Practice in Reading a Binding Site: A Small Helical Binder Against HoxW

How does a small helical protein hold a surface that is greasy in one place and strongly acidic right beside it? Oily side chains suit the first part but cannot answer the charge of the second, while charged side chains suit the second and pay a price if buried in the first. The target is HoxW protein from Chloroflexota, a member of a family of proteases that help mature hydrogenases. The binder is a 65-residue minibinder. Every structure and every outcome here is computed by a model, not measured in the laboratory, so whether any of these designs really binds is unknown.

The target's sequence: MGPTVLVIGIGNTLRRDDGAGWLFAAALAERLQQAGATVHLLLQQQLTPELAIDAVEMAPDQIIFVDASLDVEETALTEVTPSIEAPVLDHRLDAAALLTLMRRLYAVQARSWLVQTPARDLGHGEGLSEKAQEGLRSVPAIAALLIGEG

The starting binder's sequence: PMTAAELRREIARLEREGQAIFERFIRALGAEGGPDEARLIELMHEYRAVRKEAQRLQRELARLS

Predicted structure:
């Protein structure tokens, strides 16, 4: 039986490159499934605390958060560690806080990763800039890294 | 059966309720001395219920368009 992986895409396909989080997540999920994982895909505009309930029901071995970022030049993969270091001033929950809820409240032991893919244009409308499209070409490489972390 | 106007009004009410629950959750999460885990779980279930009902009504509204 292969691993169970939860992929959570964060974004908004009506805000140009902010849709890259959803598109990357969907493509990544497909590749991981082809590699033998049982994959659950959630597409969200933002992280909210009740996702911990949905996530624990899936019993994942790994959780992968995918987000488009204005702050990266190339797609980056980093490990998420549990942390609730400060109140969320703009009423948003980050991946580290959500992972903390999952571990502390539901004893989820999954390792978690954050994929940040490049964004440049967050204007209204659909479609991705060339930079965001270039970021999506990293899906196979990111999938390979995640399979190796196994 | 609800009209589209009734659906929009109820969805808006649920969205306001959900926002209020989320704000209580964020305050509980950041409480000095550490969060009350039972309270966090209760708020998470309340939020989930409100979100699920709003999503159900949104699907019904979409069907009328």
């Amino acid at each position: 039986m292969g691993p169970t992986v939860l992929v959570i895409g964060i974004g908004n396909t009506l805000r140009r490159d902010d849709g890259a989080g959803w598109l990357f997540a969907a493509a990544l999920a497909e590749r991981l499934q082809q590699a033998g994982a049982t994959v659950h895909l959630l597409l969200q505009q933002q992280l909210t605390p009740e996702l911990a309930i949905d996530a624990v029901e899936m019993a994942p071995d790994q959780i992968i958060f995918v987000d488009a970022s204005l702050d990266v030049e190339e797609t980056a993969l980093t490990e998420v560690t549990p942390s609730i270091e400060a109140p969320v001033l703009d009423h948003r929950l980050d991946a580290a806080a959500l992972l903390t809820l999952m571990r502390r409240l539901y004893a989820v032991q999954a390792r978690s990763w954050l994929v940040q893919t490049p964004a440049r244009d967050l204007g209204h409308g659909e479609g991705l800039s060339e930079k965001a499209q270039e970021g999506l070409r990293s899906v196979p490489a990111i999938a390979a890294l995640l399979i190796g972390e196994g | 059966p609800m009209t589209a106007a009734e659906l929009r009004r109820e969805i808006a009410r649920l969205e306001r309720e959900g926002q209020a629950i989320f704000e209580r959750f964020i305050r509980a999460l950041g409480a000095e001395g550490g969060p009350d885990e039972a309270r966090l779980i209760e708020l998470m279930h309340e939020y989930r219920a409100v979100r699920k009902e709003a999503q159900r009504l949104q699907r019904e509204l979409a069907r009328l368009s």

On the target, the greasy part includes P49, I53, L101, L105 and Y106, and the acids are E50, D54 and E57. The starting binder faces them with two helices. From its first helix, F22 and F25 rest against target P49. From its second, M44 reaches P49, I53, L105 and Y106, Y47 touches T48 and E50, R48 forms salt bridges with D54 and E57, and R51 forms one with E50. This design is the first reference; each variant below is compared with the best design so far.

Tighter or looser binding after F25R and Y47A together? Neither, really: the prediction is about level, and the reference stays. Binder R25 keeps P49, loses L101 and hydrogen-bonds to the backbone of target L89. A47 keeps E50 but no longer reaches T48. The whole pose shifts, costing R51 its salt bridge with E50 while I26 and L29 gain contacts near D90. Gains and losses may roughly cancel, but the pair cannot be split into separate effects.

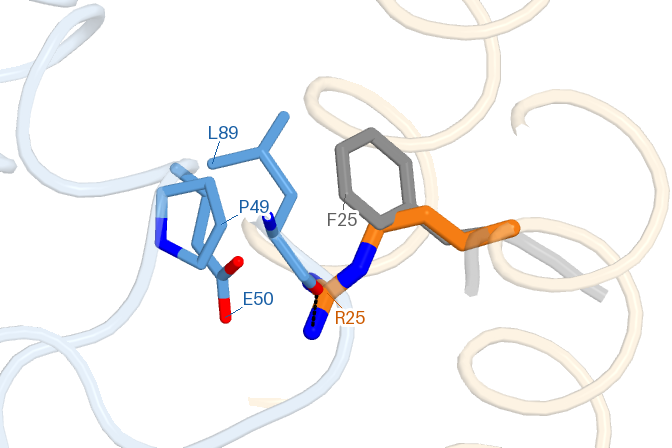
Close-up of F25R, with the old binder laid onto the new pose, the old side chain gray, the new one orange, and target residues P49, E50 and L89 blue. Throughout, dashed lines are the polar contacts of just the one model drawn; the description keeps to bonds found in a majority of the models.

How does pairing Q19T with R51A change affinity for the target? It probably lowers it, and the reference stays. Q19 has no steady target contact in the reference, whereas R51 hydrogen-bonds to T48 and pairs with the acid E50. Alanine can do neither, which may be the larger loss. The variant's predicted pose is too uncertain to read new contacts from, and the two edits are not separated.

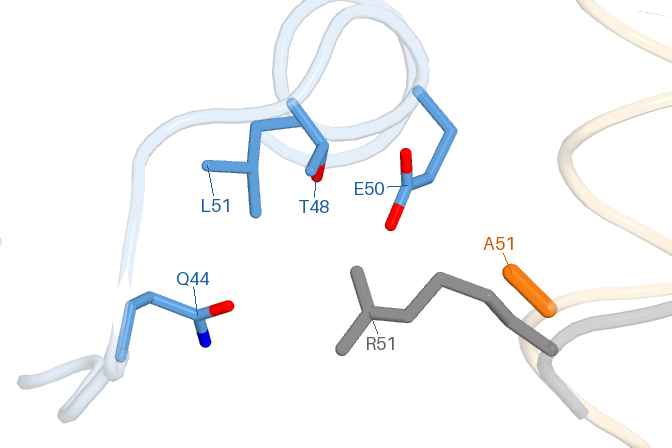
Close-up of R51A, with target residues Q44, T48, E50 and L51.

Tell me whether Y47L leaves the binder binding the target better or worse than the reference. Better, and by a large margin in the prediction. Binder Y47 lies against target T48 and E50; L47 gives up T48, keeps E50 and adds P49. A compact, wholly nonpolar side chain probably suits the proline better than a tyrosine with its polar hydroxyl. Nearby, M44 also gains E50 and L29 gains P87. This edit is carried forward, so the reference now has L47.

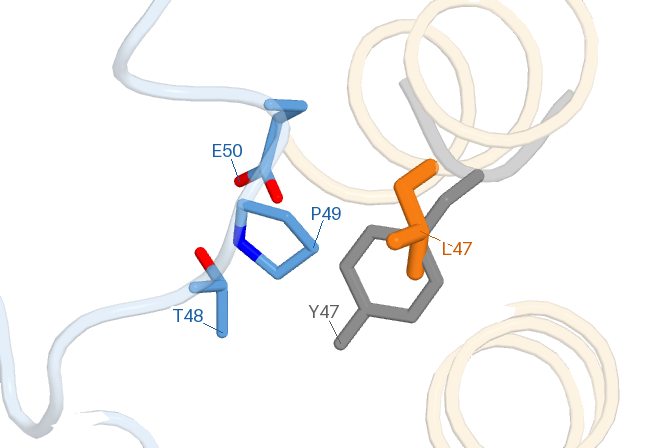
Close-up of Y47L, with target residues T48, P49 and E50.

Judge the variant with M44V, K52R and L64A: does binding to the target drop? Yes, the model expects it to drop, and the reference stays. Binder M44 spans P49, E50, L105 and Y106 on the target. V44 holds P49 and E50 and picks up I53, but loses L105 and Y106, plausibly because valine is shorter. K52 has only a marginal contact with D54 and L64 has none, so M44V is the likeliest cause, though not a proven one.

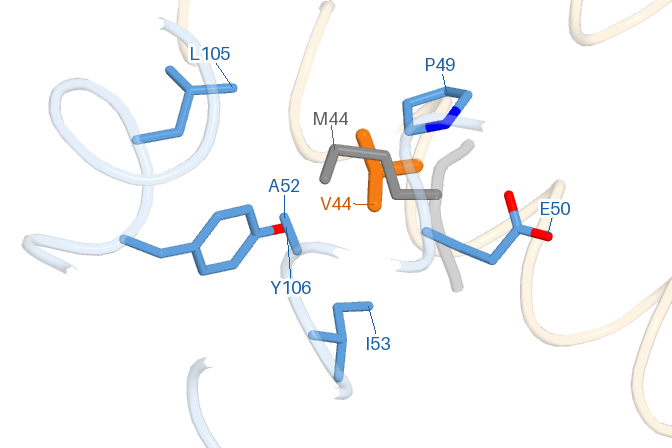
Close-up of M44V, with target residues P49, E50, A52, I53, L105 and Y106.

Tighter or looser binding after L29F and R48I? Looser, and by a wide margin in the prediction; the reference stays. In the reference, binder L29 touches P87, while R48 touches E50 and I53 and forms salt bridges with D54 and E57. Isoleucine has no charge to offer those acids, which may explain the fall. With two edits made at once and no dependable pose, the blame remains open.

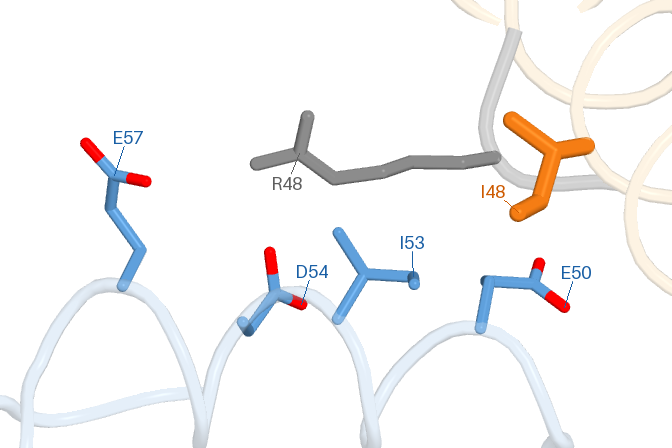
Close-up of R48I, with target residues E50, I53, D54 and E57.

How does L29F, this time with I41V, change affinity for the target? It probably leaves it unchanged, and the reference stays. Binder F29 keeps P87 and also reaches L101, as a larger side chain might. V41 keeps a faint contact with Y106 but loses the equally faint one with L105, and neighboring L40 lets go of L105. The small gain and small losses may offset each other. Phenylalanine at 29 is at least tolerated in this pairing.

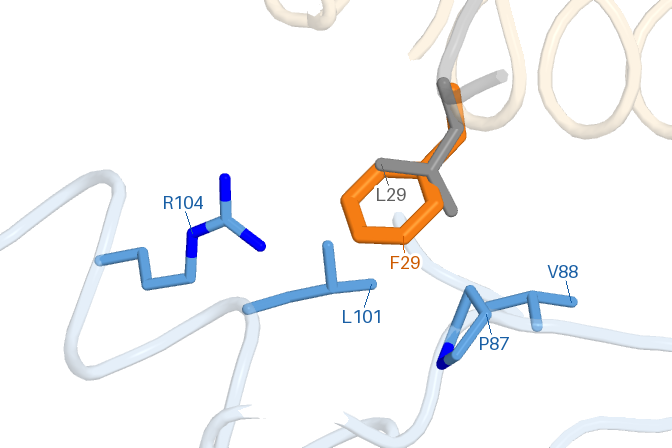
Close-up of L29F, with target residues P87, V88, L101 and R104.

Tell me whether R48I, made alone, leaves the binder binding the target better or worse than the reference. Much worse, by prediction, so R48 stays. This variant isolates the edit: losing the arginine is enough for a severe fall. Isoleucine could still meet the greasy I53, but it cannot form salt bridges with D54 and E57. The missing charge is the likely reason, although no confident pose shows what I48 does instead.

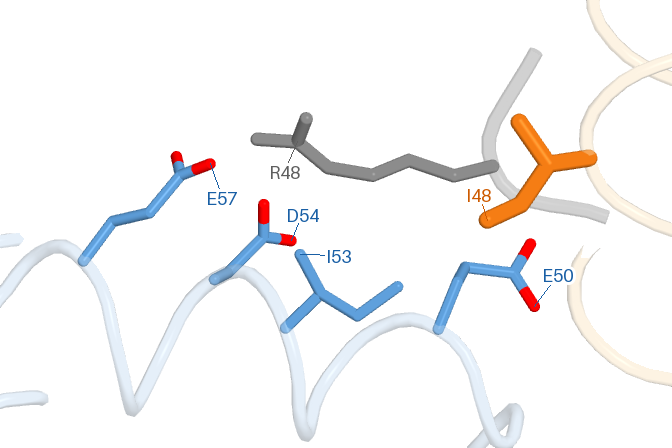
Close-up of R48I on its own, with target residues E50, I53, D54 and E57.

Judge the E37H variant: does binding to the target drop? No, it holds steady in the prediction, and the reference stays. Binder E37 sits near the start of the second helix, against target L105, and H37 keeps that same contact. In this reference the glutamate has no charged partner on the target, so exchanging it for histidine may give up little.

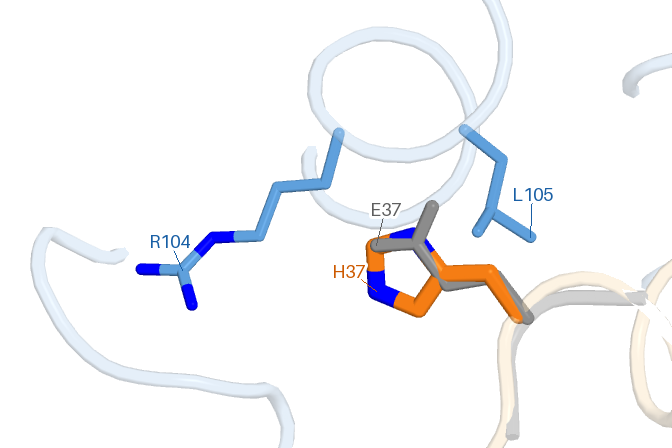
Close-up of E37H, with target residues R104 and L105.

Tighter or looser binding after F22W and R48K? Looser, the model predicts, and the reference stays. Binder W22 looks busier than F22: it keeps P49 and H91, adds R92 and L93, and hydrogen-bonds to the backbone of H91. K48 keeps E50, I53 and the salt bridge with D54, but loses the one with E57. That lost charge pairing may outweigh the tryptophan's gains, though neither edit is tested alone here. More contacts do not guarantee a better prediction.

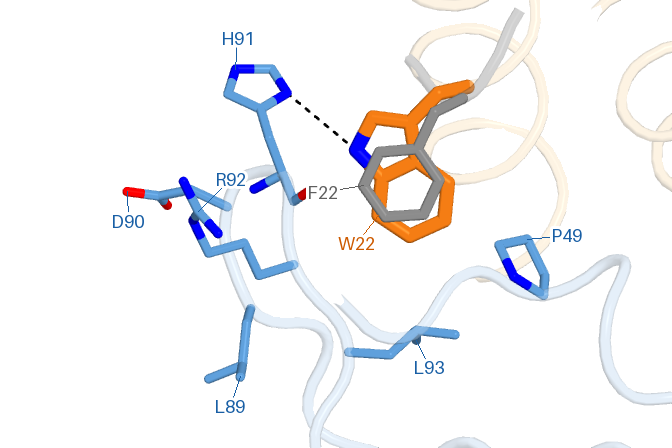
Close-up of F22W, with target residues P49, L89, D90, H91, R92 and L93.

How does the trio L40F, M44Y and L47V change affinity for the target? It probably lowers it a great deal, and the reference stays. All three positions lie on the second helix: L40 against L105, M44 across P49, E50, L105 and Y106, and L47 against P49 and E50. Two side chains become bulky aromatics and one shrinks, which may spoil the fit. The predicted pose is unreliable, so no single edit can be blamed.

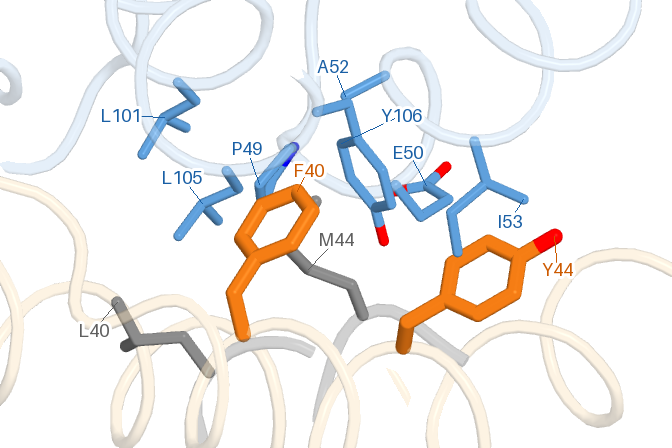
Close-up of M44Y and L40F, with the variant laid onto the earlier design's pose and target residues P49, E50, A52, I53, L101, L105 and Y106.

Tell me whether I26Q with E37A leaves the binder binding the target better or worse than the reference. Neither; predicted binding looks about equal, and the reference stays. Binder I26 rests on V88, whereas Q26 moves to L89, touching it and hydrogen-bonding to its backbone. A37 keeps only a faint contact with L105, and F22 loses H91. The polar gain at 26 may make up for these losses.

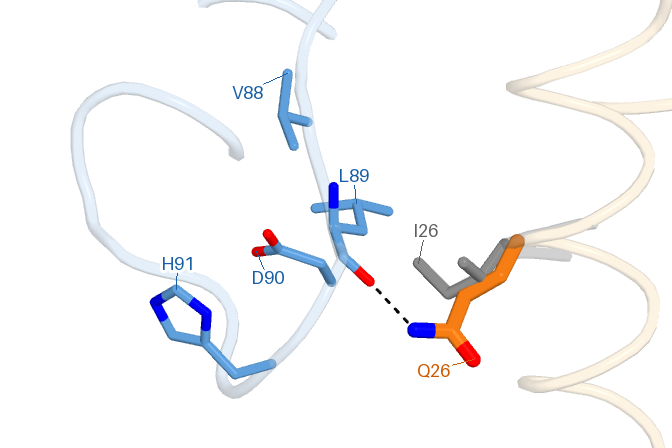
Close-up of I26Q, with target residues V88, L89, D90 and H91.

Judge the E37L variant: does binding to the target drop? No, it holds steady in the prediction, and the reference stays. Binder L37 keeps the contact with L105. Around it, F22 gains L93, K52 gains a salt bridge with D54, and L40 loses L105. As with histidine, the glutamate's charge has no target partner in this reference, so little may be lost by removing it.

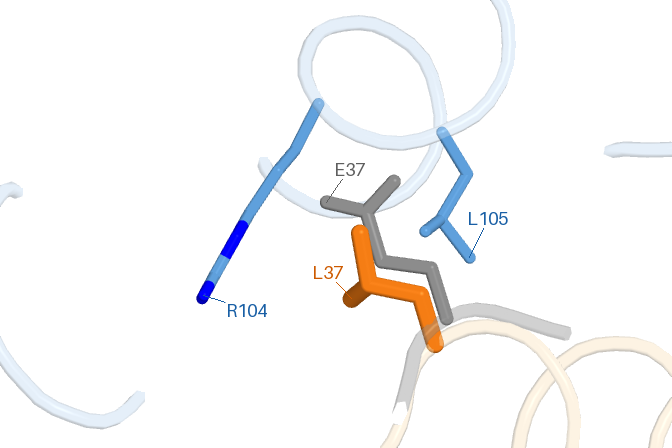
Close-up of E37L, with target residues R104 and L105.

Tighter or looser binding after M44K? Looser, and drastically so in the prediction; M44 stays. Here the edit stands alone. The methionine lies among P49, L105 and Y106 on the target, with E50 alongside. Lysine might be drawn to that acid, but burying its charge among greasy neighbors is costly, which may be why the model finds no dependable pose.

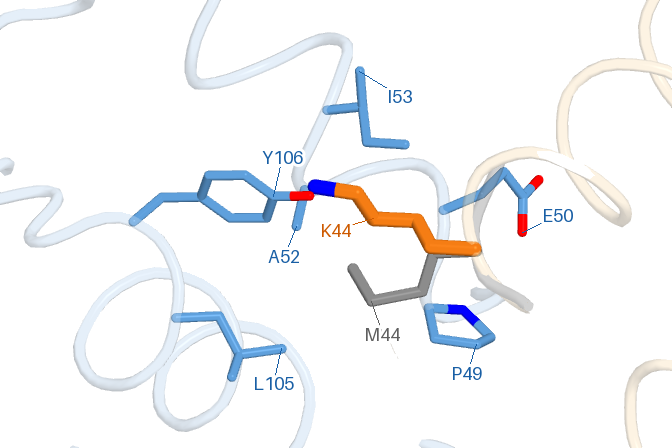
Close-up of M44K, with the variant laid onto the earlier design's pose and target residues P49, E50, A52, I53, L105 and Y106.

How does the set K52F, A54I and Q55E change affinity for the target? It probably raises it, and all three edits join the reference. The contacts do not explain why. Binder K52 had only a marginal contact with D54, A54 and Q55 had none, and the new side chains have no steady contact either. L40 even loses L105. The credit belongs to the set, not to any one member.

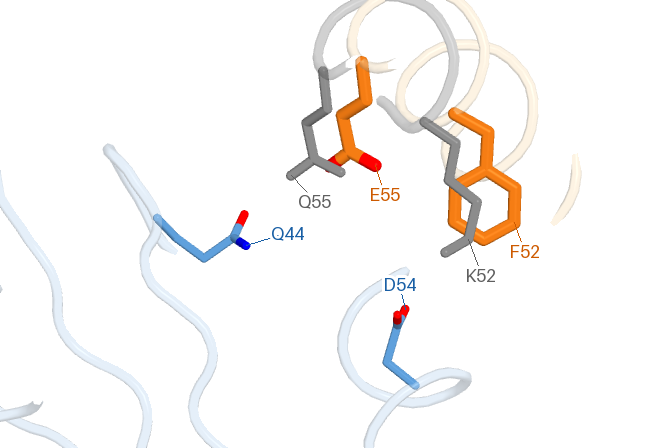
Close-up of K52F and Q55E, with target residues Q44 and D54.

Tell me whether F25S with A49P leaves the binder binding the target better or worse than the reference. Better, by prediction, and both edits are carried forward. Binder S25 keeps only a trace of P49 and drops L101, but L40 now reaches both of those residues, and F22 gains T48. The smaller serine may leave room for L40. P49 of the binder touches nothing on the target, and its share of the gain is unknown.

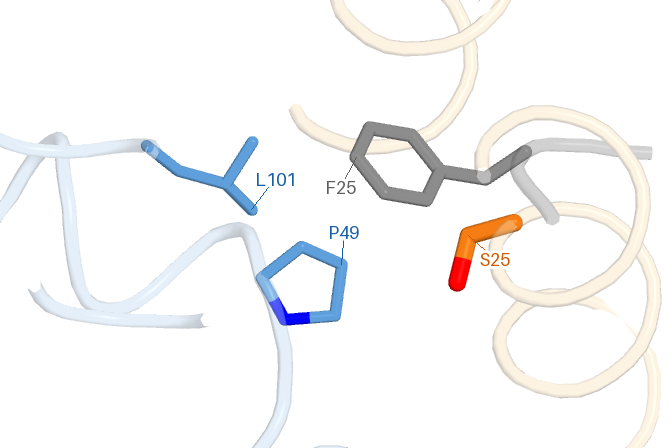
Close-up of F25S, with target residues P49 and L101.

Judge the E37L variant again, now on this updated reference: does binding to the target drop? Yes, severely in the prediction, and E37 stays. In this reference binder E37 not only touches L105 but also forms a salt bridge with R104. L37 keeps L105, cannot pair with the arginine, and the pose shifts. The lost salt bridge is a plausible reason why an edit that looked neutral earlier now looks costly.

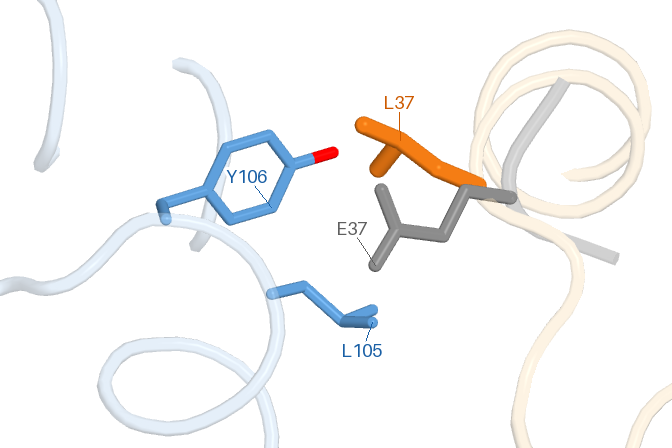
Close-up of E37L, with the old binder laid onto the new pose and target residues L105 and Y106.

The overall best is therefore the reference carrying Y47L, K52F, A54I, Q55E, F25S and A49P, predicted to bind far better than the starting design.

The final binder's sequence: PMTAAELRREIARLEREGQAIFERSIRALGAEGGPDEARLIELMHELRPVRFEIERLQRELARLS

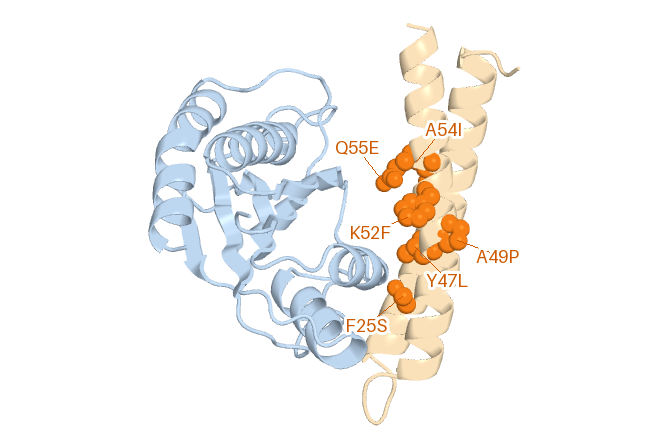
The whole final complex, with the target pale blue, the binder pale orange, and the side chains that differ from the start shown as orange spheres.

What does this target want from a binder? The predictions favor a second helix that matches grease to grease and charge to charge. At binder position 48, keep arginine for D54 and E57: isoleucine alone is ruinous, and lysine appears only in a weaker pair. At 44, keep the long, uncharged methionine against P49, I53, L105 and Y106; lysine alone fails badly, while valine and tyrosine appear only in weaker combinations. At 47, leucine clearly beats tyrosine. At 51, arginine suits the acids E50 and D54, though its loss was tested only alongside another edit.

Position 37 depends on its setting: several side chains are tolerated until glutamate pairs with R104, and then it is worth keeping. On the first helix, F22 offers an aromatic face to P49 and L93, and position 25 does not need a large side chain. Positions 26 and 29 tolerated the changes tried in pairs. Avoid removing charge opposite the target's acids or burying it in the greasy patch, and keep the gains at 49, 52, 54 and 55 as useful but unexplained.